# Mutations in a minibinder against acyloxyacyl hydrolase

The target is acyloxyacyl hydrolase from Acidithiobacillaceae.

Target sequence: MRYPFLSLCRPMLRSGSFIALSLLAPAAQAVQIMGNSAPYLSVGAGVFNLVGAVNAYGYNHTPAEINVEYQTGDKLYGIGFAWGLLANSDGGVDGYGGLYSNIALTPHWILTPLAALSGYRQGSSKDLGSTFLFRLELGLAYQLDNGSRVGLKIAHLSNGDLYARNPGENEVLLTYAFPLD

Starting binder sequence: MVLIILRLAIKFAKAMIEPLKKDADDSDDDNSDIISEIIEILKDILEILEKEAEVEEERERERQ

Predicted structure:
Amino acid sequence: MRYPFLSLCRPMLRSGSFIALSLLAPAAQAVQIMGNSAPYLSVGAGVFNLVGAVNAYGYNHTPAEINVEYQTGDKLYGIGFAWGLLANSDGGVDGYGGLYSNIALTPHWILTPLAALSGYRQGSSKDLGSTFLFRLELGLAYQLDNGSRVGLKIAHLSNGDLYARNPGENEVLLTYAFPLD
Amino acid sequence: MVLIILRLAIKFAKAMIEPLKKDADDSDDDNSDIISEIIEILKDILEILEKEAEVEEERERERQ
Repeated sequence: MRYPFLSLCRPMLRSGSFIALSLLAPAAQAVQIMGNSAPYLSVGAGVFNLVGAVNAYGYNHTPAEINVEYQTGDKLYGIGFAWGLLANSDGGVDGYGGLYSNIALTPHWILTPLAALSGYRQGSSKDLGSTFLFRLELGLAYQLDNGSRVGLKIAHLSNGDLYARNPGENEVLLTYAFPLD
Repeated sequence: MVLIILRLAIKFAKAMIEPLKKDADDSDDDNSDIISEIIEILKDILEILEKEAEVEEERERERQ
């Protein structure tokens, strides 16, 4: 097993838990970390609180979600910046900013890890134990001939046990990203 | 709306697997290992999505 952070993702998904920090450490020596490019705008649609346990106050709902994320084209050692927003159908809203990378697995398949800090307003959505949260993403997309990317993204929000309660939530999104020239 | 999104995500995740398997078979040793691991993650995501879709289907039936 050469990719221990990926091998840890599988047990965490099955248990309803998420190994957030391991997704930020690309372990592959043969994969290509992509450099400077056009900036990208990614739009996503999916579900919030997938594989959620009943938390405090009995929330057991998986609302629909939309997501928009801007990804810088200028990168430092293959590390760029990204900023995004999500809104779910129970009125939850999260804004985040952090670091991301694009990793070319093949000429067409791109893996995109992200780690960010975020601010969450729950509305009628899940109580996540705090406004301040950490966000982790792992995206996998096929790059079309015109540069656009179509894919799937998993994400996790938690406060990292910095607060009394840390329920967390997991997301799965269908994504479409296009270059901004 | 959630059930439609779940069904689309399931369909898309299933559609990703064969092209990734083909690329894993065609790539050198270093890339094939990571692609295989990603395919297993996709399969885990599929199981979770299908289970949640069953829950949403039951919710829809109870509304009728």

Every structure and binding outcome here comes from computation, with no experimental measurement behind it.

## L20F

L20F is predicted to bind far worse than the starting design, which remains the reference. On binder helix 1, L20 rests against target W109, whereas the mutant cannot be placed reliably. A rigid aromatic ring may fit poorly beside that tryptophan.

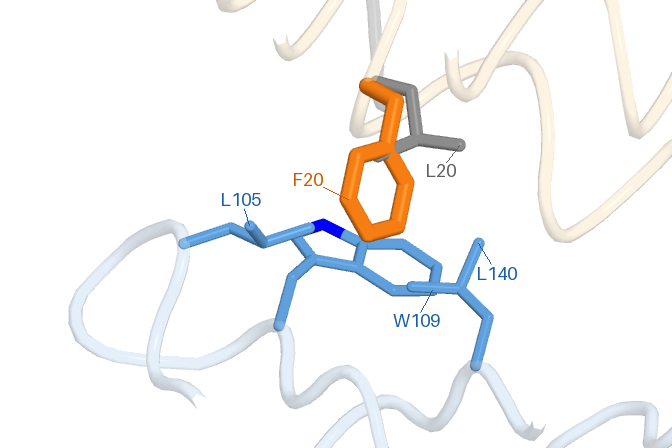
L20F overlaid on the reference pose near target L105, W109 and L140, with the old side chain gray, the new one orange and target residues blue. Each close-up shows one of several predicted models, with close polar atoms joined by dashes; some don't hold up in repeat predictions, and the text doesn't count them.

## F12A/I34M/E47D

With F12A/I34M/E47D, predicted affinity is much lower. In the reference, binder F12 covers target V150, G151, L152 and L174, binder I34 meets target Y3, L6, V31 and L105, and binder E47 forms a salt bridge with target R14. The mutant's pose is uncertain. Losing the ring plausibly matters, but its effect is not isolated.

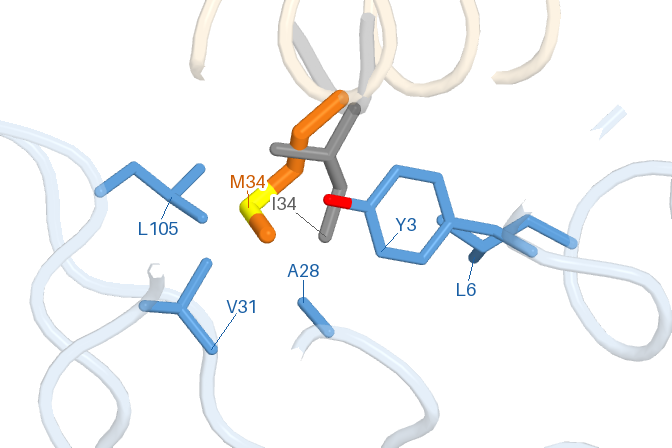
I34M overlaid on the reference pose, among target Y3, L6, V31 and L105.

## N31E/E37P/I48T

The calculation strongly disfavors N31E/E37P/I48T and finds no dependable pose. In the reference, binder N31 hydrogen-bonds to the target L105 backbone, binder E37 touches target L6, and binder I48 meets target L13, L50 and V51. Proline could disrupt helix 2, and threonine offers less nonpolar surface.

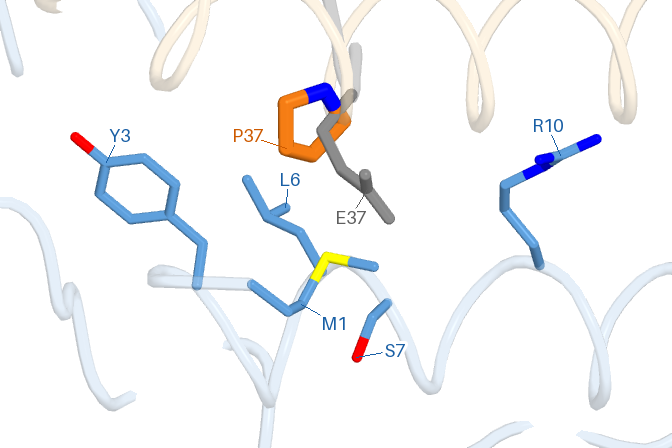
E37P on the reference pose, near target Y3, L6 and R10.

## I45V

I45V is predicted to bind better and becomes the reference. One carbon shorter, this helix 2 residue now only grazes target I154 and V172. Meanwhile binder I35 gains contact with target L105, and binder I38 and L42 with target L140, although the salt bridge from binder D33 to target R2 disappears. The smaller side chain may let the helix settle differently.

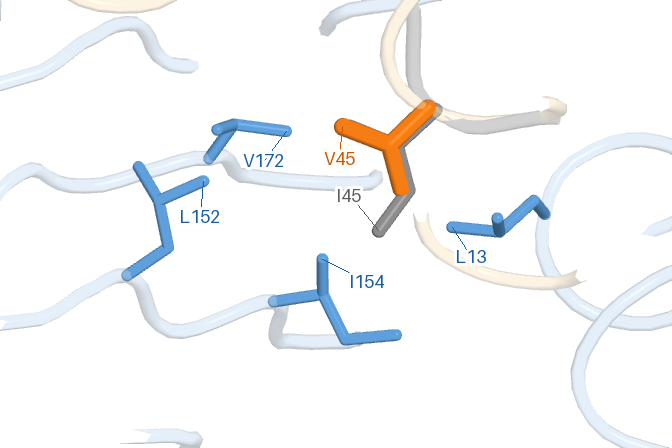
I45V beside target L13, L152, I154 and V172.

## D23E/D30Q/E52Q

Predicted binding is greatly improved by D23E/D30Q/E52Q, and all three mutations join the reference. Binder E23 stays against target T106 and W109 without the aspartate's hydrogen bonds. Binder Q30 and N31 now lie against target A30, while binder Q52 preserves the contact with target L50 and the hydrogen bond to target T62. Some contacts with target L105 and L140 are lost. Removing two negative charges near a largely nonpolar surface may help, though no single mutation can take the credit.

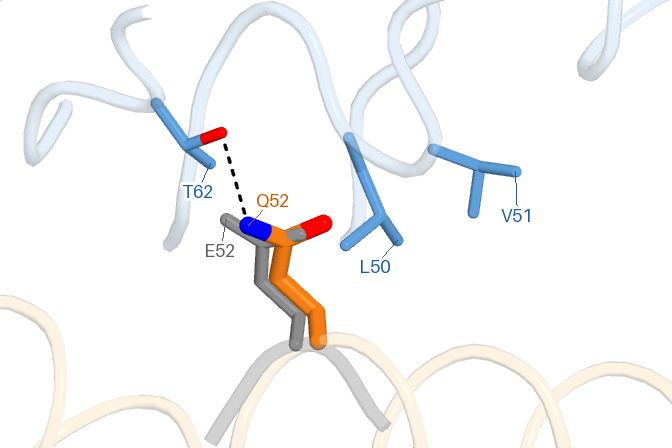
E52Q with target L50, V51 and T62.

## F12G/E23K/L49I

F12G/E23K/L49I is computed to be highly unfavorable, and its placement is unresolved. Glycine removes the side chain covering target V150 to L152 and tends to weaken helices. Lysine reverses the charge beside target W109, and isoleucine shifts the branching against target L50 and V172. Any of these could contribute.

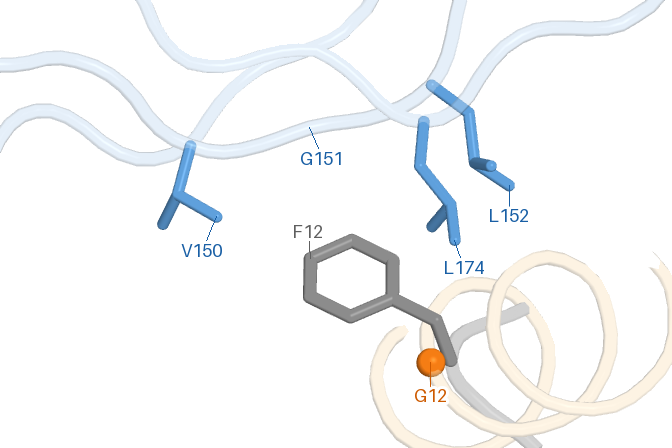
F12G superimposed on the reference pose, over target V150, G151, L152 and L174.

## A9L

A9L leaves predicted binding essentially unchanged and is not kept. On helix 1, alanine only brushes target L152 and L174, whereas leucine lies along the target strand from V172 to L174. The added contact brings no evident gain by itself.

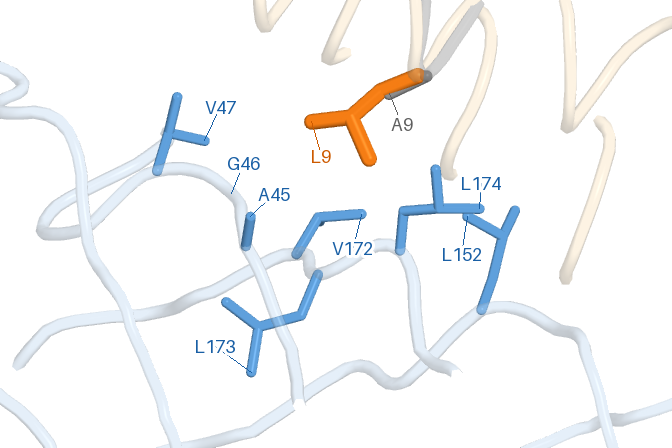
A9L among target V47, L152, V172, L173 and L174.

## V2F/Q30I/I35N

Predicted affinity is far lower for V2F/Q30I/I35N, which has no trustworthy pose. In the reference, binder V2 sits against target loop residues P63 and A64, binder Q30 meets target A30, and binder I35 skims target L105 and T106. Crowding by phenylalanine or lost hydrophobicity at position 35 are possible causes.

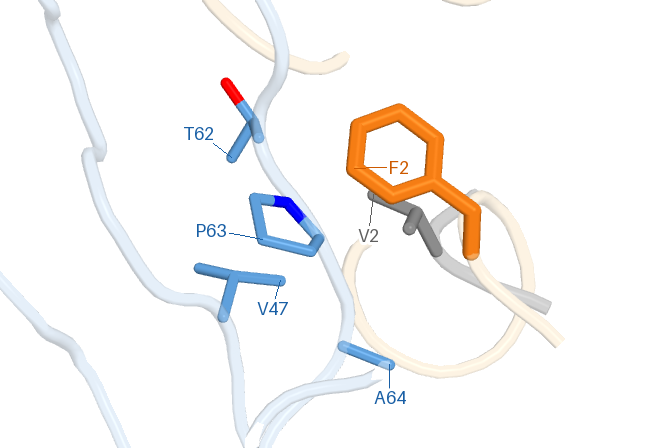
V2F laid onto the reference pose, by target V47, T62, P63 and A64.

## L20V/E37L/I38N

The design L20V/E37L/I38N is predicted to bind much worse. Binder V20 still reaches target W109, and position 37 has no stable target contact before or after. Binder I38, however, nestles against target L105, L111 and L140, a patch that asparagine hardly engages. A polar amide among leucines is the likeliest cause, though it is not tested alone.

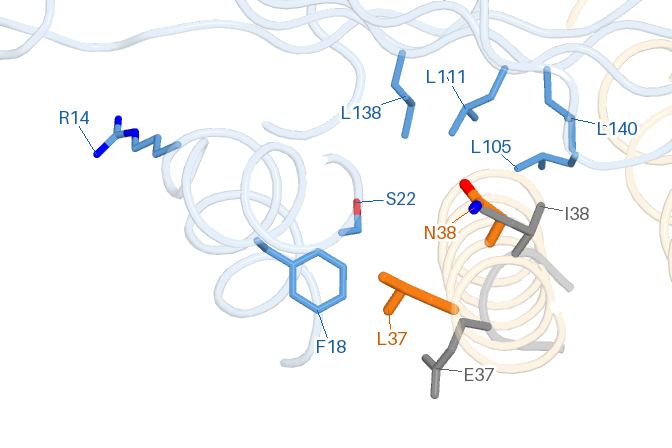
I38N and E37L with target R14, F18, L105, L111 and L140.

## Q30M/N31M/E37D

Predicted affinity is about the same with Q30M/N31M/E37D, so the reference stands. Binder M30 loses contact with target A30, while binder M31 trades that same partner, including a backbone hydrogen bond, for target V31 and L105. Binder D37 stays off the interface. Gains and losses may cancel.

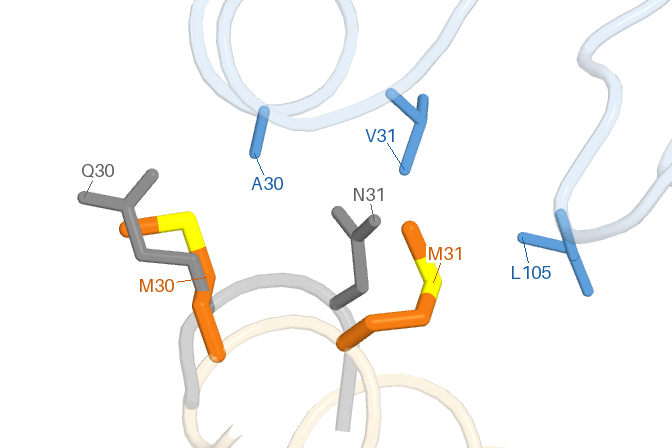
N31M and Q30M near target A30, V31 and L105.

## L20M

L20M is computed to be roughly neutral and is not adopted. Methionine keeps the contact with target W109 and also reaches target L140, while binder E23 gains hydrogen bonds to target T106 and the H108 backbone. A flexible chain seems to fit where phenylalanine does not.

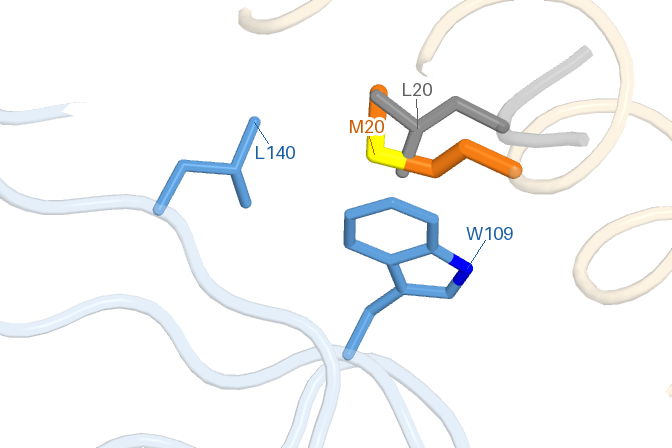
L20M against target W109 and L140.

## L8V/M16R/E23N

L8V/M16R/E23N sharply reduces predicted binding and leaves the pose in doubt. In the reference, binder M16 lies among target W109, L140 and L152, where burying an arginine's charge would probably be costly. Shortening binder L8 near target L174, or binder E23 near target W109, may also matter.

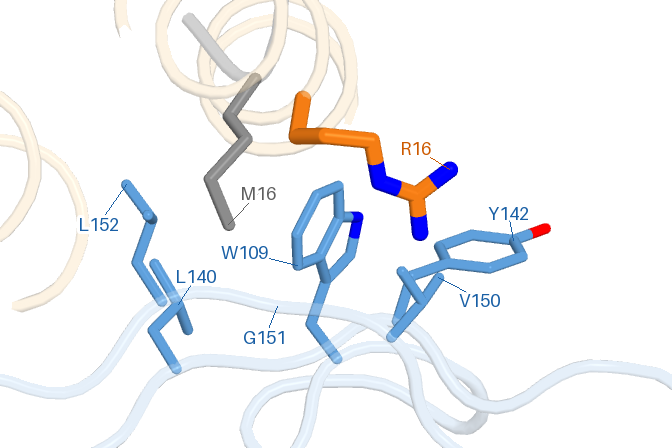
M16R on the reference pose, among target W109, L140, Y142 and L152.

## A9L/F12M/N31V

Predicted affinity is higher with A9L/F12M/N31V, which becomes the reference. Binder L9 spans target V172 to L174, and binder M12 retains the ring's partners, target V150, G151, L152 and L174. Binder V31 gives up the hydrogen bond to target A30 and makes only light contact. Since A9L alone is neutral, the gain presumably needs at least one of the other mutations; perhaps methionine accommodates the leucine one turn away.

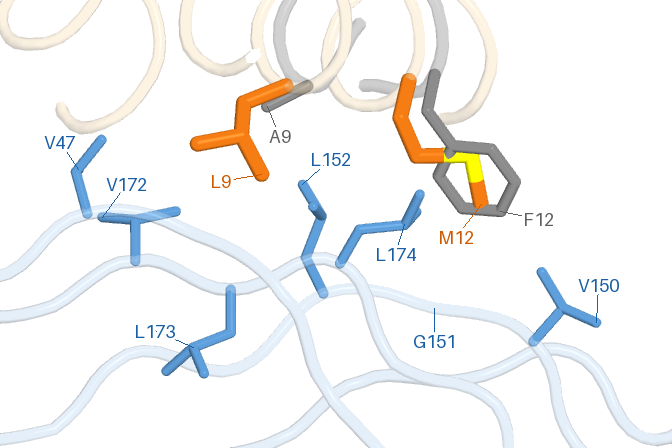
F12M and A9L over target V150 to L152 and V172 to L174.

## L20M/I35L/I38F

The calculation shows no clear preference for L20M/I35L/I38F, and the reference is retained. Binder M20 adds target L140, binder L35 closes onto target L105 and T106, and binder F38 keeps target L105 and L111. In this combination, position 38 appears to accept a larger hydrophobic side chain.

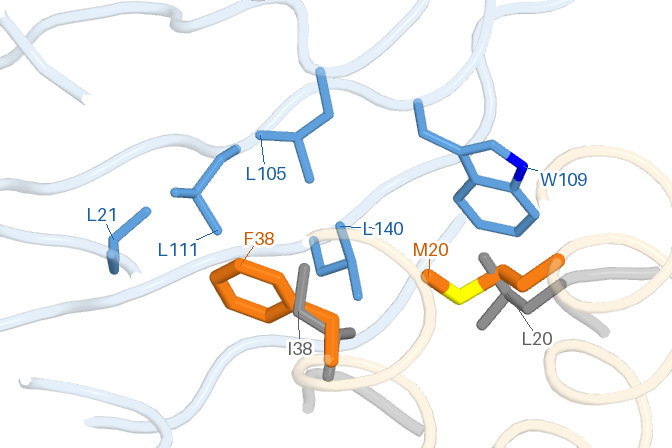
I38F and L20M with target L105, W109, L111 and L140.

## I35L

With I35L alone, predicted binding is little changed, and the mutation is left out. Leucine firms up a glancing contact with target L105, and binder L20 gains target L140. Again, extra contact does not translate into a computed gain.

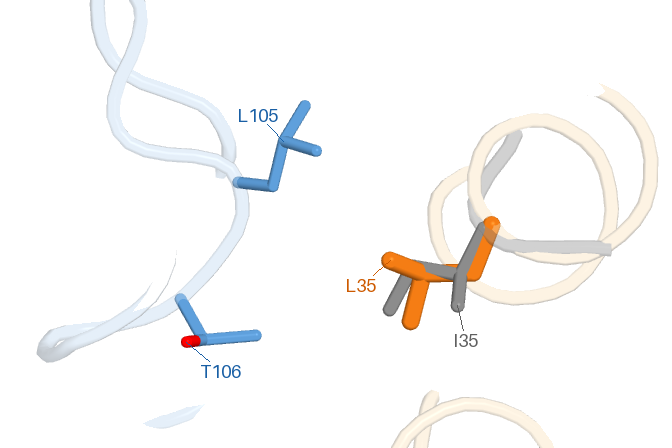
I35L beside target L105 and T106.

## L20M/E23H/I48F

L20M/E23H/I48F is heavily disfavored by the calculation, with no reliable placement. Because L20M is tolerated in other designs, suspicion falls on histidine replacing the glutamate against target T106 and W109, or on phenylalanine crowding the target loop at L50. Their effects cannot be separated.

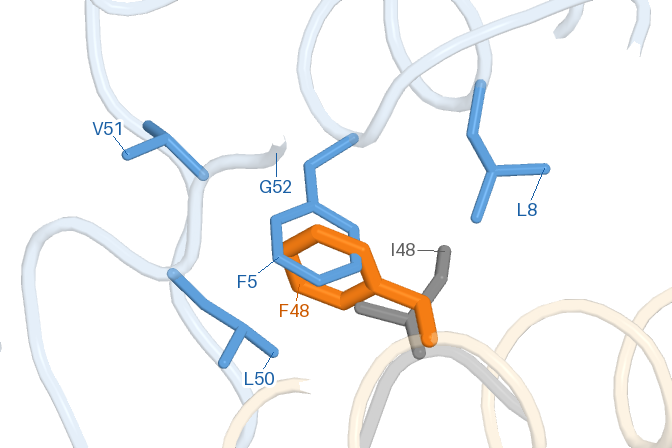
I48F overlaid on the reference pose, near target L50, V51 and G52.

## E47I/K51I/E56Y

E47I/K51I/E56Y is predicted to bind about as well as the reference and is not carried forward. Binder position 47 has no lasting target contact in either design. Binder I51 newly meets target A53, and binder Y56 leans on target T62 and hydrogen-bonds to its backbone. Binder V2 loses target A64, possibly offsetting these additions.

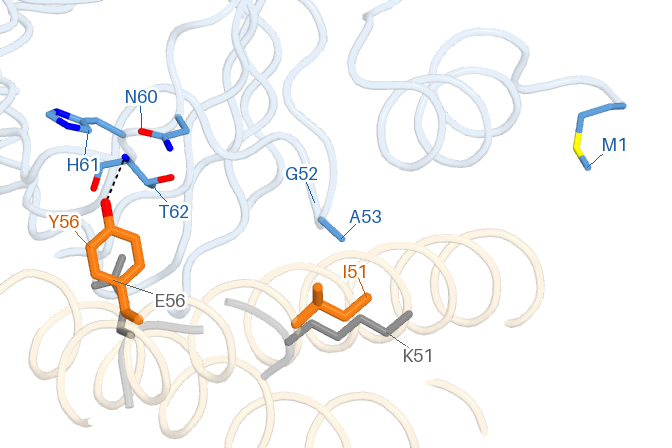
E56Y and K51I near target A53, N60, H61 and T62.

## A9L/F12M/D23E/D30Q/N31V/I45V/E52Q

The best design overall carries these mutations. It is predicted to bind far better than the start, with a confidently modelled interface.

Final binder sequence: MVLIILRLLIKMAKAMIEPLKKEADDSDDQVSDIISEIIEILKDVLEILEKQAEVEEERERERQ

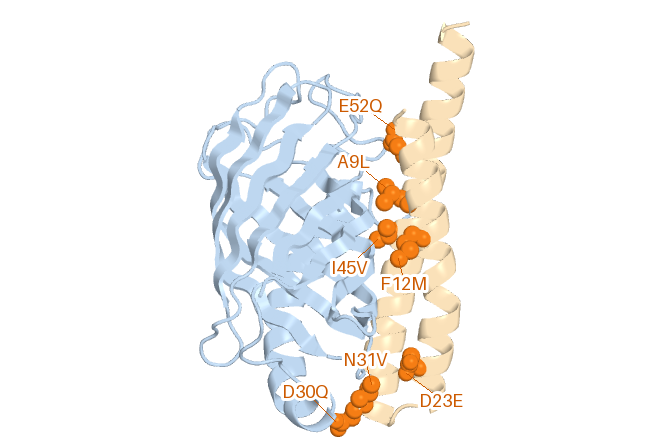
The final complex, with the target pale blue, the binder pale orange and side chains that differ from the start as orange spheres.

## What the predictions favor

The predictions favor hydrophobic side chains laid across the target's strands. On binder helix 1, L9, M12, M16 and L20 cover target W109, L140, V150 to L152 and V172 to L174. Methionine or phenylalanine suits position 12, and leucine or methionine suits position 20. Binder V2, I5 and L6 extend this face onto the target loops at G46, V47, P63 and A64.

On binder helix 2, the calculation favors a hydrophobic residue at 38 against target L105 and L111, and valine over isoleucine at 45 beside target V172. Binder I48 and L49 supply aliphatic contact with target L50. Polar binder residues complete the interface: E23 at target T106 and W109, Q30 at target A30, and Q52 and R59 hydrogen-bonding to target T62 and N60, respectively.

The clearest mutation to avoid is L20F. Very small residues at binder position 12, charge at 16, a polar residue at 38, proline in helix 2 and aromatic rings at 2 or 48 are also suspect, although each appears only within disfavored combinations. Adding contacts often leaves predicted affinity unchanged, so fit appears to count for more than coverage.